# Side-chain recognition between a minibinder and a DUF2442 protein

The target was a DUF2442 domain-containing protein from an unclassified Hydrogenophaga, possibly one domain of the full protein.

Target sequence: MLMDAENMVLERPSTALPDFPDSQYRVSVWFERDRKNITLESPTGEEIACLWDDEVDEAIEDGFLERPRHPRPSAADWKPKVLAFARSKSLIA

Starting minibinder: PSKEEEVRKLYEQLLKNYEAAKKVLEKVESEKIKKHILQLIYFSEDVIEKYKEFESGKISEEEMLDWLEDYIKNYEETVQEVKERIALLNQ

Co-folded model of the target and the binder:
């Protein structure tokens, strides 16, 4: 739940947030048939964030992400917005 | 070349890439790499369905070209991502 993630941020985790150059984060974005997914990973492939379905829709409606032109938007086009979203949620530095 | 010729050439490339991706999927052991290849396969199938709509006159050459150009961009991104993940596994 998004409220649980925000509460975790307010309590400051004991582990430092990921802090890499933007180019090193890995982003996957796709709307597959009846599912929507955005996955953000570290340079070594460790999962930082994973949004499904209604979570993706909410991020678009809240203005953090754009509604895609096609169901398979380019990850390169969306990466800056995904990173900005992750920063707004204190998931990365 | 005309838009129709470009559309046809890109579609033929898509079909080759689609068959190649299915073969690579059979050889890959990493579940994360499999996910990226599956995403490309599914996108290929979506574009194939759009091409059928193009052949029946339901969408224009411009729209079909837009789908194919997005496919090529996604294909190139996927290939690069898979290469980088394979390199990480070999460390």
């Amino acid at each position: 739940m998004l409220m649980d993630a925000e509460n975790m941020v307010l309590e400051r985790p004991s582990t430092a947030l990921p802090d890499f150059p933007d180019s090193q984060y890995r982003v996957s974005v796709w709307f597959e048939r009846d599912r929507k997914n955005i996955t953000l990973e570290s340079p070594t492939g460790e999962e930082i964030a994973c949004l499904w379905d209604d979570e993706v829709d909410e991020a678009i409606e809240d203005g953090f992400l754009e509604r895609p032109r096609h169901p398979r938007p380019s990850a390169a086009d969306w990466k800056p917005k995904v990173l900005a979203f992750a920063r707004s949620k204190s998931l990365i530095a | 070349p005309s838009k129709e010729e470009e559309v046809r050439k890109l579609y033929e490339q898509l079909l080759k890439n689609y068959e190649a991706a299915k073969k690579v999927l059979e050889k890959v052991e990493s579940e994360k790499i499999k996910k990226h290849i599956l995403q490309l396969i599914y996108f290929s199938e979506d574009v194939i369905e759009k091409y059928k709509e193009f052949e029946s006159g339901k969408i224009s050459e411009e729209e079909m070209l837009d789908w194919l150009e997005d496919y090529i961009k996604n294909y190139e991104e996927t290939v690069q991502e898979v290469k980088e993940r394979i390199a990480l596994l070999n460390q």

All structures and binding outcomes described here were computed, and none came from an assay.

## Around the target's Arg72

The first variant, F43D in binder helix 2, left predicted binding about the same. Phe43 had rested against the target's Arg72, and aspartate kept that contact while adding a salt bridge. Charge pairing may simply have made up for the lost aromatic surface. The starting design remained the reference, the best design so far and the parent of the next variant.

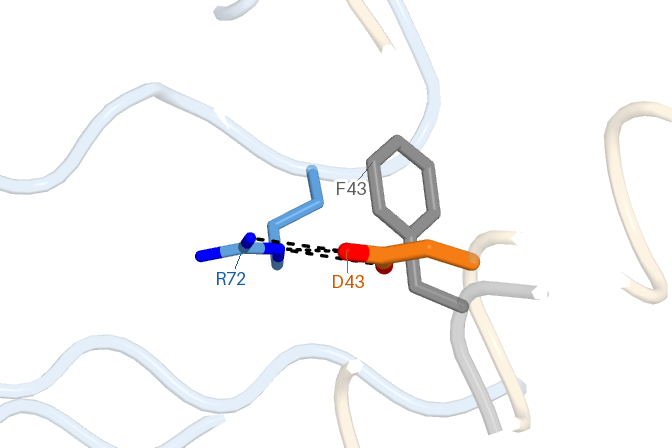
F43D beside target Arg72, with the old side chain in gray, the new one in orange and target residues in blue. Dashes in these pictures mark polar contacts in a single prediction; some don't hold up in repeat predictions, and the text doesn't count them.

Combining Q39H, F43D and D70N was predicted to strengthen binding. In helix 2, His39 lay against the target's Trp30 as glutamine had, but added a hydrogen bond to target Glu32, while Asp43 paired with Arg72. In helix 3, Asn70 gave up a salt bridge to target Arg69, held on to His70 and bonded to the Arg72 backbone. Since F43D alone had made little difference, the gain probably required at least one of its companions. All three swaps entered the reference.

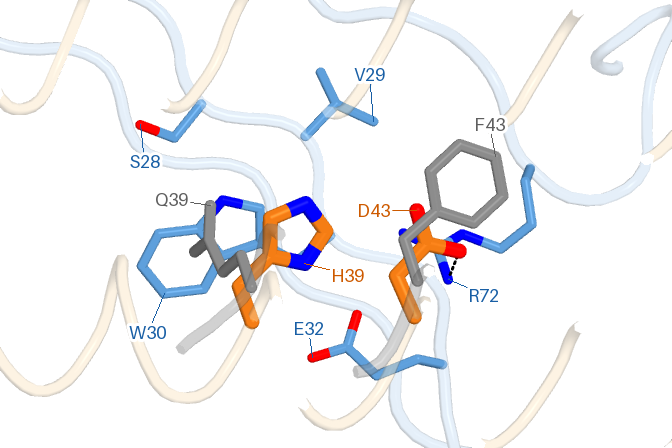
Q39H and F43D with target Trp30, Glu32 and Arg72.

## The polar face of helix 3

With N70S, E77V and E84W, the modelled interface deteriorated sharply. Binder Asn70 and Glu77 had hydrogen-bonded to the target backbone at Arg72 and Ala75, and Glu84 had paired with target Arg26. Serine is shorter, and valine and tryptophan carry no charge, but the variant could not be placed reliably, so the damaging swap remained unidentified.

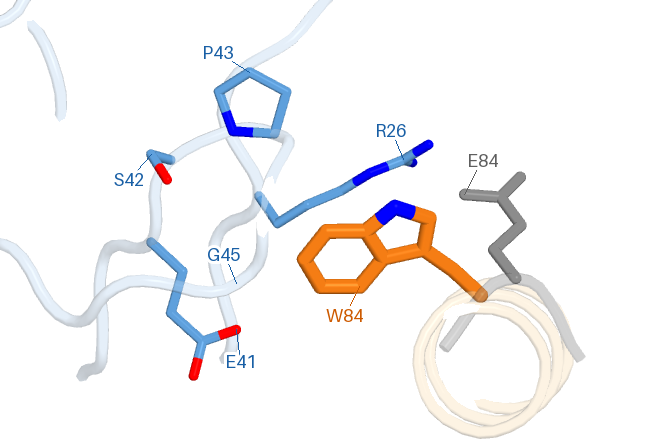
E84W near target Arg26, Glu41 and Pro43.

The variant carrying D66R, E77A and E81D was expected to be a much weaker binder. It reversed the charge beside the target's His70, removed the group that bonded to Ala75 and shortened the acid reaching Arg26. Any of these could have contributed, and no dependable binding arrangement emerged.

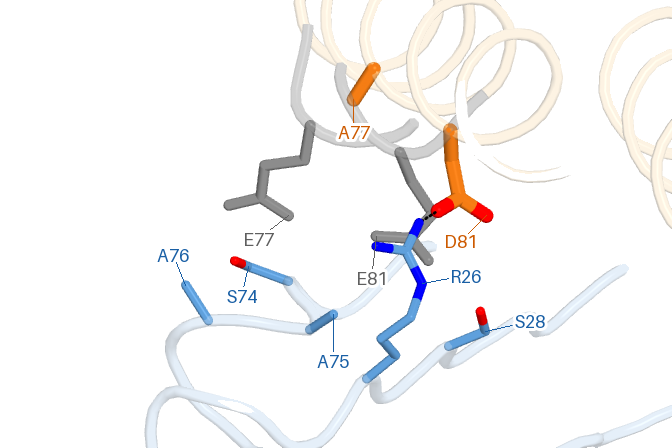
E77A and E81D near target Arg26, Ser74 and Ala75.

## Facing Trp30, Glu32 and Arg33

H39Y together with E84D was predicted to weaken binding. Tyr39 kept the contact with target Trp30 and reached Arg72 and the Pro73 backbone, but lost histidine's bond to Glu32. Binder Tyr42 and Asp46 also let go of target Arg33. Because Asp84 preserved the salt bridge to Arg26, disturbance along helix 2 seemed the likelier cause.

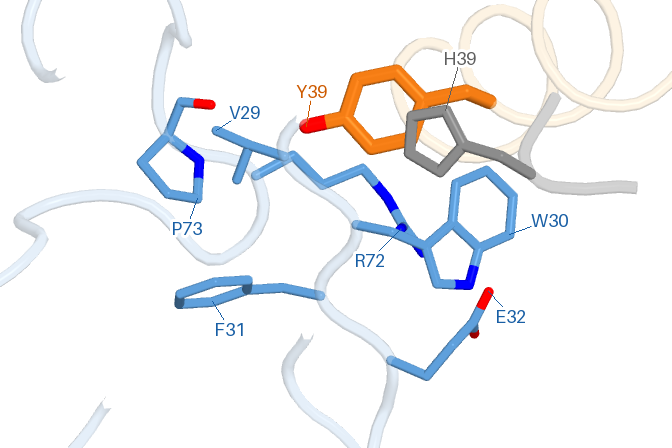
H39Y among target Trp30, Glu32, Arg72 and Pro73.

The modelled interface deteriorated severely under Y42K, N70D and N74F, and the binder's position became uncertain. Tyr42 had covered the target's Glu32 and Arg33, where lysine would meet both an opposite and a like charge. Asn70 and Asn74 had each bonded to the target's Arg72 backbone. Neither aspartate nor phenylalanine can donate a side-chain hydrogen bond, which may have added to the loss.

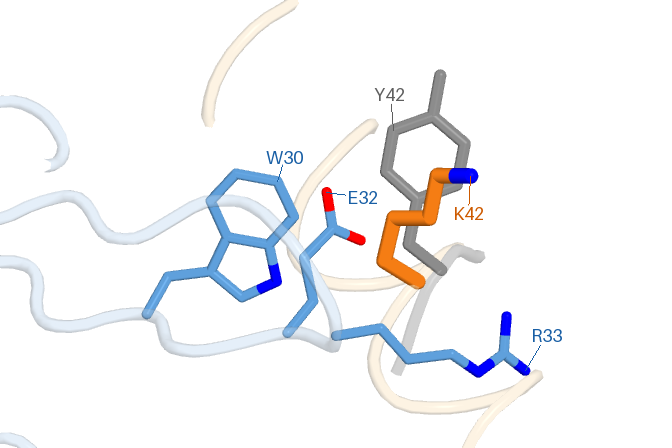
Y42K beside target Trp30, Glu32 and Arg33.

Pairing H36E with Y42G gave a variant expected to be a weaker binder. His36 had lain against target Trp30, whereas glutamate only grazed Ser28. Gly42 made a backbone hydrogen bond to target Arg72 but had no ring to cover Glu32 and Arg33, and binder His39 lost its bond to Glu32. Glycine also tends to destabilize helices, making it a plausible but unproven culprit.

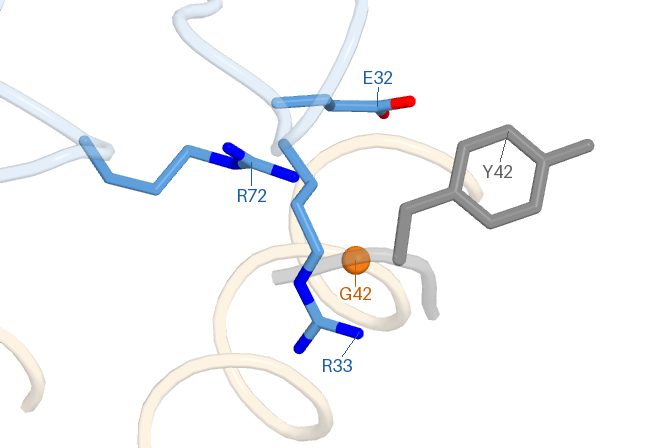
Y42G with target Glu32, Arg33 and Arg72.

## From the Arg69–Ser74 loop to Arg26

V24L and N74V together were predicted to strengthen binding, and both were carried forward. Position 24, in helix 1, had no lasting target contact before or after. Val74 traded asparagine's backbone hydrogen bond for packing against target Arg72, and binder Asp66 regained a salt bridge to Arg69. A compact nonpolar group may suit the hydrocarbon part of Arg72, although an indirect effect of Leu24 could not be excluded.

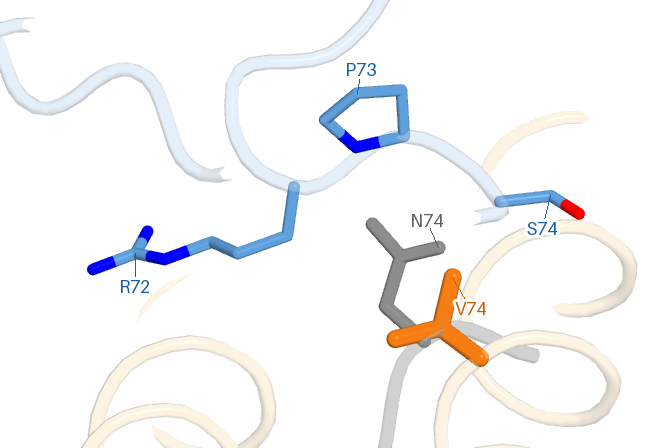
N74V beside target Arg72, Pro73 and Ser74.

The swaps E81I and R85K were predicted to weaken binding greatly. Binder Glu81 and Arg85 had formed neighboring salt bridges with the target's Arg26 and Glu41. Isoleucine cannot pair with a charge, and lysine offers less reach and fewer hydrogen bonds than arginine. With no credible placement of the variant, these explanations remained inferences.

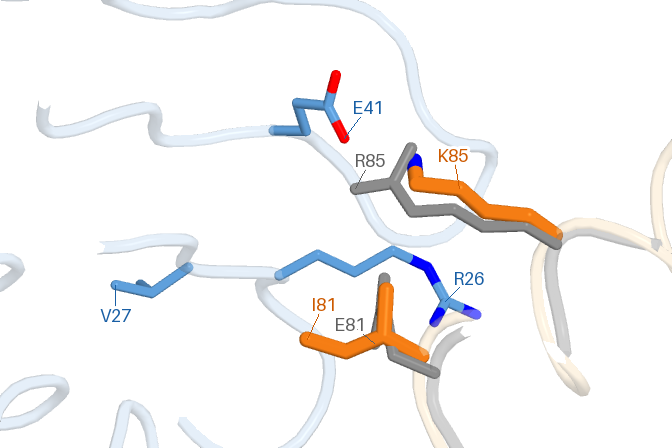
E81I and R85K near target Arg26 and Glu41, with the variant laid onto the earlier design's pose.

A far weaker binder was also expected from D43S, E77K and R85Q, which produced no trustworthy complex. Asp43 had touched target Arg72, Glu77 had hydrogen-bonded to Ser74 and the Ala75 backbone, and Arg85 had paired with Glu41. The swaps erased two charges and reversed another, perhaps spoiling the match at several sites at once.

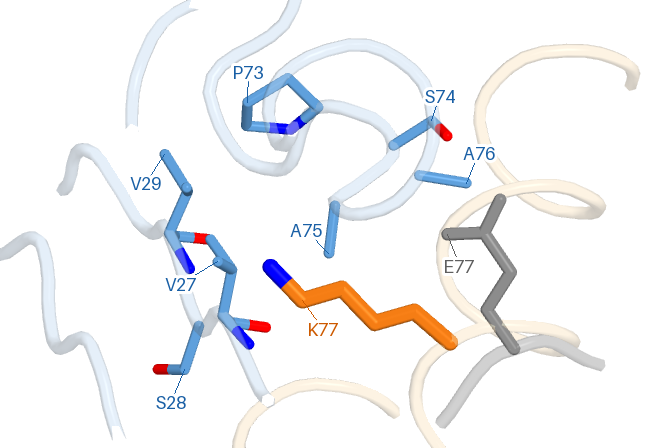
E77K near target Ser74, Ala75 and Ala76, with the variant superimposed on the earlier design's pose.

When W67I was combined with K73L, the modelled interface deteriorated. Trp67 had lain against the target's His70 and Pro71, while Lys73 had touched Ser74 and paired with Asp77. Neither replacement kept a steady hold on the target, suggesting that hydrophobicity alone could not stand in for a broad ring and a long, charged side chain.

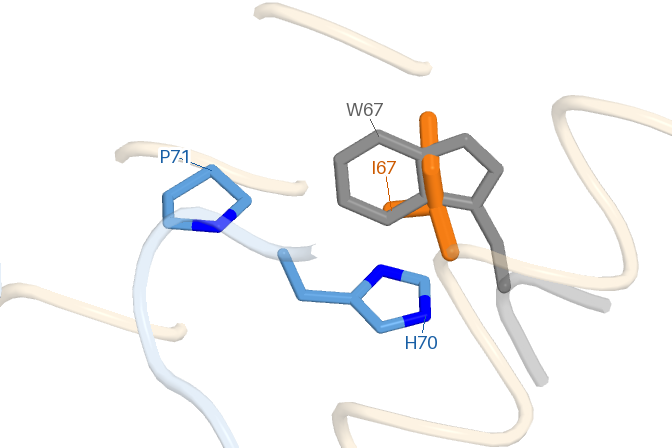
W67I beside target His70 and Pro71.

## Helix 3 at Ala75, Thr44 and His70

E77R with L88K was predicted to weaken binding drastically, leaving the docking uncertain. Arginine put a hydrogen-bond donor where glutamate had accepted a bond from the target's Ala75 backbone. Lysine brought charge to the spot where Leu88 had rested on target Thr44.

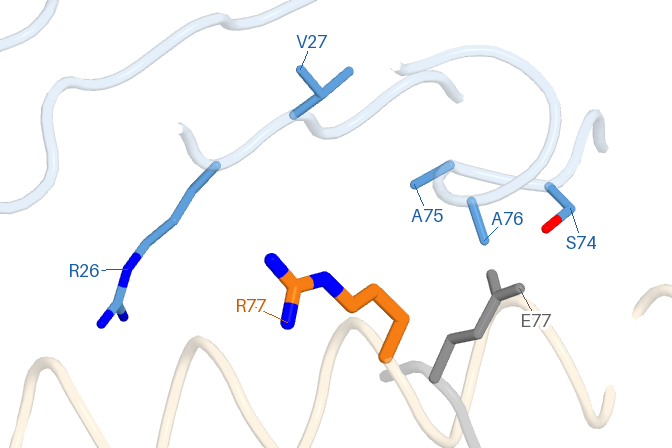
E77R near target Arg26, Ser74 and Ala75.

E77L on its own was expected to make a much weaker binder. Leucine cannot reproduce glutamate's hydrogen bonds to target Ser74 and the Ala75 backbone, and no convincing complex was found. This isolated swap pointed to Glu77 as an anchor, whose loss may also explain the earlier variants with valine, alanine, lysine or arginine there.

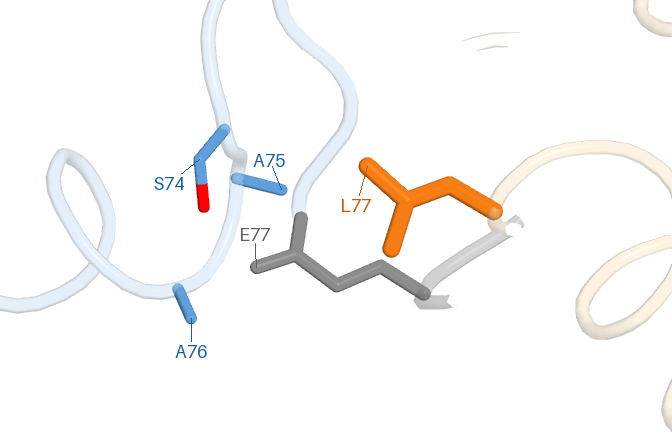
E77L beside target Ser74, Ala75 and Ala76.

Introducing both D66F and L88F made the modelled interface deteriorate badly, with no well-defined fit. Phenylalanine could not replace Asp66's salt bridge to target Arg69 or its hydrogen bond to His70. The ring at position 88 may also have fitted less well than leucine against target Thr44.

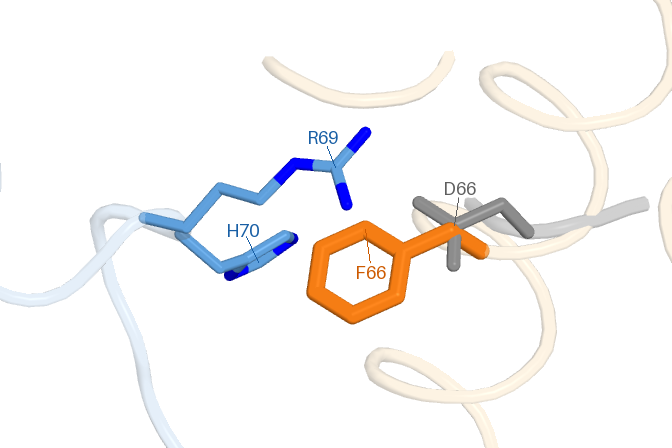
D66F near target Arg69 and His70.

## Across helices 2 and 3

The variant with H39L and E81L was expected to be a far weaker binder. His39 had hydrogen-bonded to the target's Trp30 and Glu32, and Glu81 had paired with Arg26. Leucine can do neither, which may be why no reliable arrangement was found.

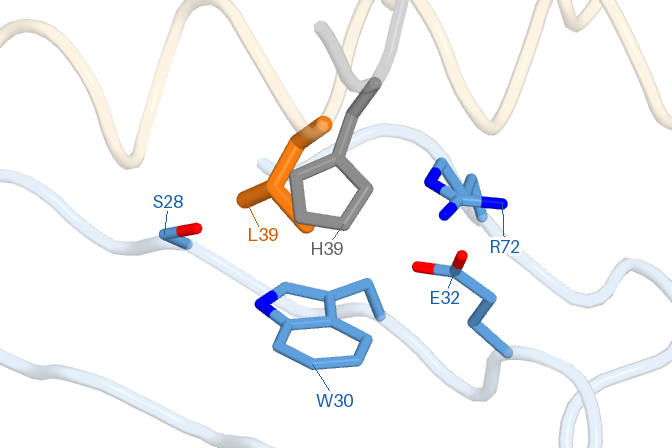
H39L among target Trp30, Glu32 and Arg72.

D43S and E81T likewise were predicted to weaken binding substantially, and the binder's placement was unresolved. Small hydroxyl side chains replaced the acids facing target Arg72 and Arg26. Every variant altered at Glu81 had fared poorly, consistent with a need for a long acid, though each had carried other swaps.

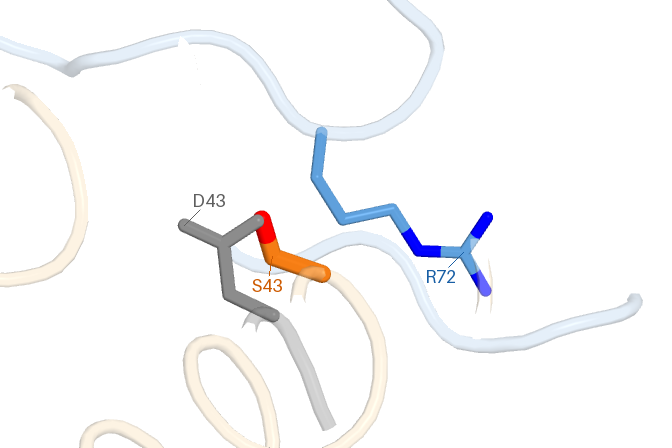
D43S beside target Arg72.

With H36E alone, the modelled interface improved, and the swap joined the reference. His36 had by then only brushed target Ser28, whereas glutamate formed a salt bridge with Arg72. This suggested that Y42G had caused the earlier loss with H36E, although the reference had changed in between.

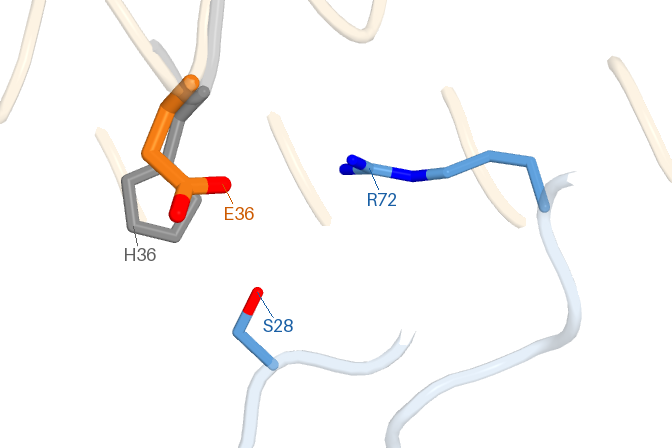
H36E with target Ser28 and Arg72.

K3E plus E84Y was predicted to strengthen binding, and both swaps were kept. Position 3, in helix 1, stayed clear of the target. Tyr84 exchanged a salt bridge with target Arg26 for packing against it and a hydrogen bond to the Pro43 backbone. Target Arg72 now paired with binder Asp43 instead of Glu36. Tyrosine's ring and hydroxyl offered a plausible explanation, but the added negative charge of Glu3 might also have helped.

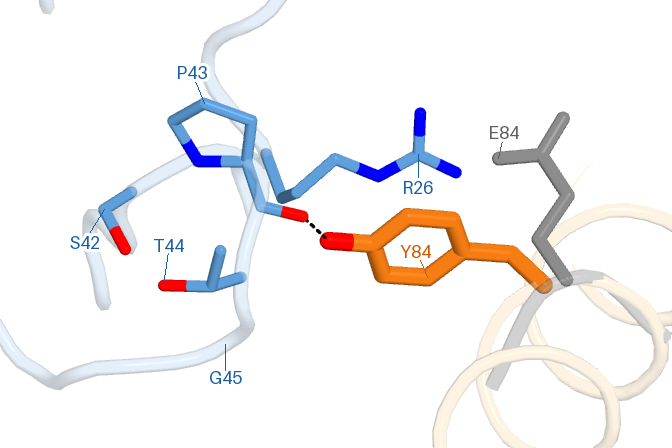
E84Y beside target Arg26, Pro43 and Thr44.

## The complete interface

This variant was the best overall. It carried K3E, V24L, H36E, Q39H, F43D, D70N, N74V and E84Y, had a confidently modelled interface and was expected to be a much stronger binder than the starting design.

Final minibinder: PSEEEEVRKLYEQLLKNYEAAKKLLEKVESEKIKKEILHLIYDSEDVIEKYKEFESGKISEEEMLDWLENYIKVYEETVQEVKYRIALLNQ

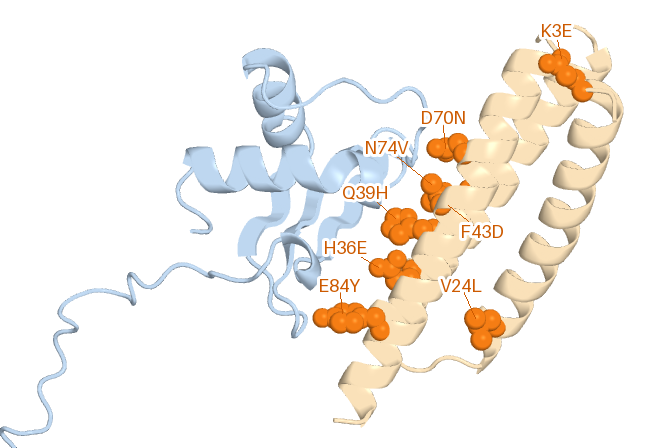
The final complex, with the target in pale blue, the binder in pale orange and side chains that differ from the start as orange spheres.

## What the target wanted

The predictions favored a binder that answered the target's exposed arginines with acids: Glu81 for Arg26, Asp66 for Arg69, Glu45 and Asp46 for Arg33, and acids at 36 and 43 near Arg72. Binder Lys73 and Arg85 complemented target Asp77 and Glu41. The clearest individual requirement was Glu77, bonding to target Ser74 and the Ala75 backbone.

The preferred designs also placed rings against the target, with His39 on Trp30, Tyr42 on Glu32 and Arg33, Trp67 on His70 and Pro71, and Tyr84 on Arg26. Neutral Asn70 and compact Val74 suited the target's Arg72 loop.

The predictions argued against replacing Glu77. Less directly, since those swaps came in combinations, they discouraged altering Asp66, Glu81 or Arg85, removing the rings at 42 and 67, and putting aliphatic side chains in place of His39 or Lys73.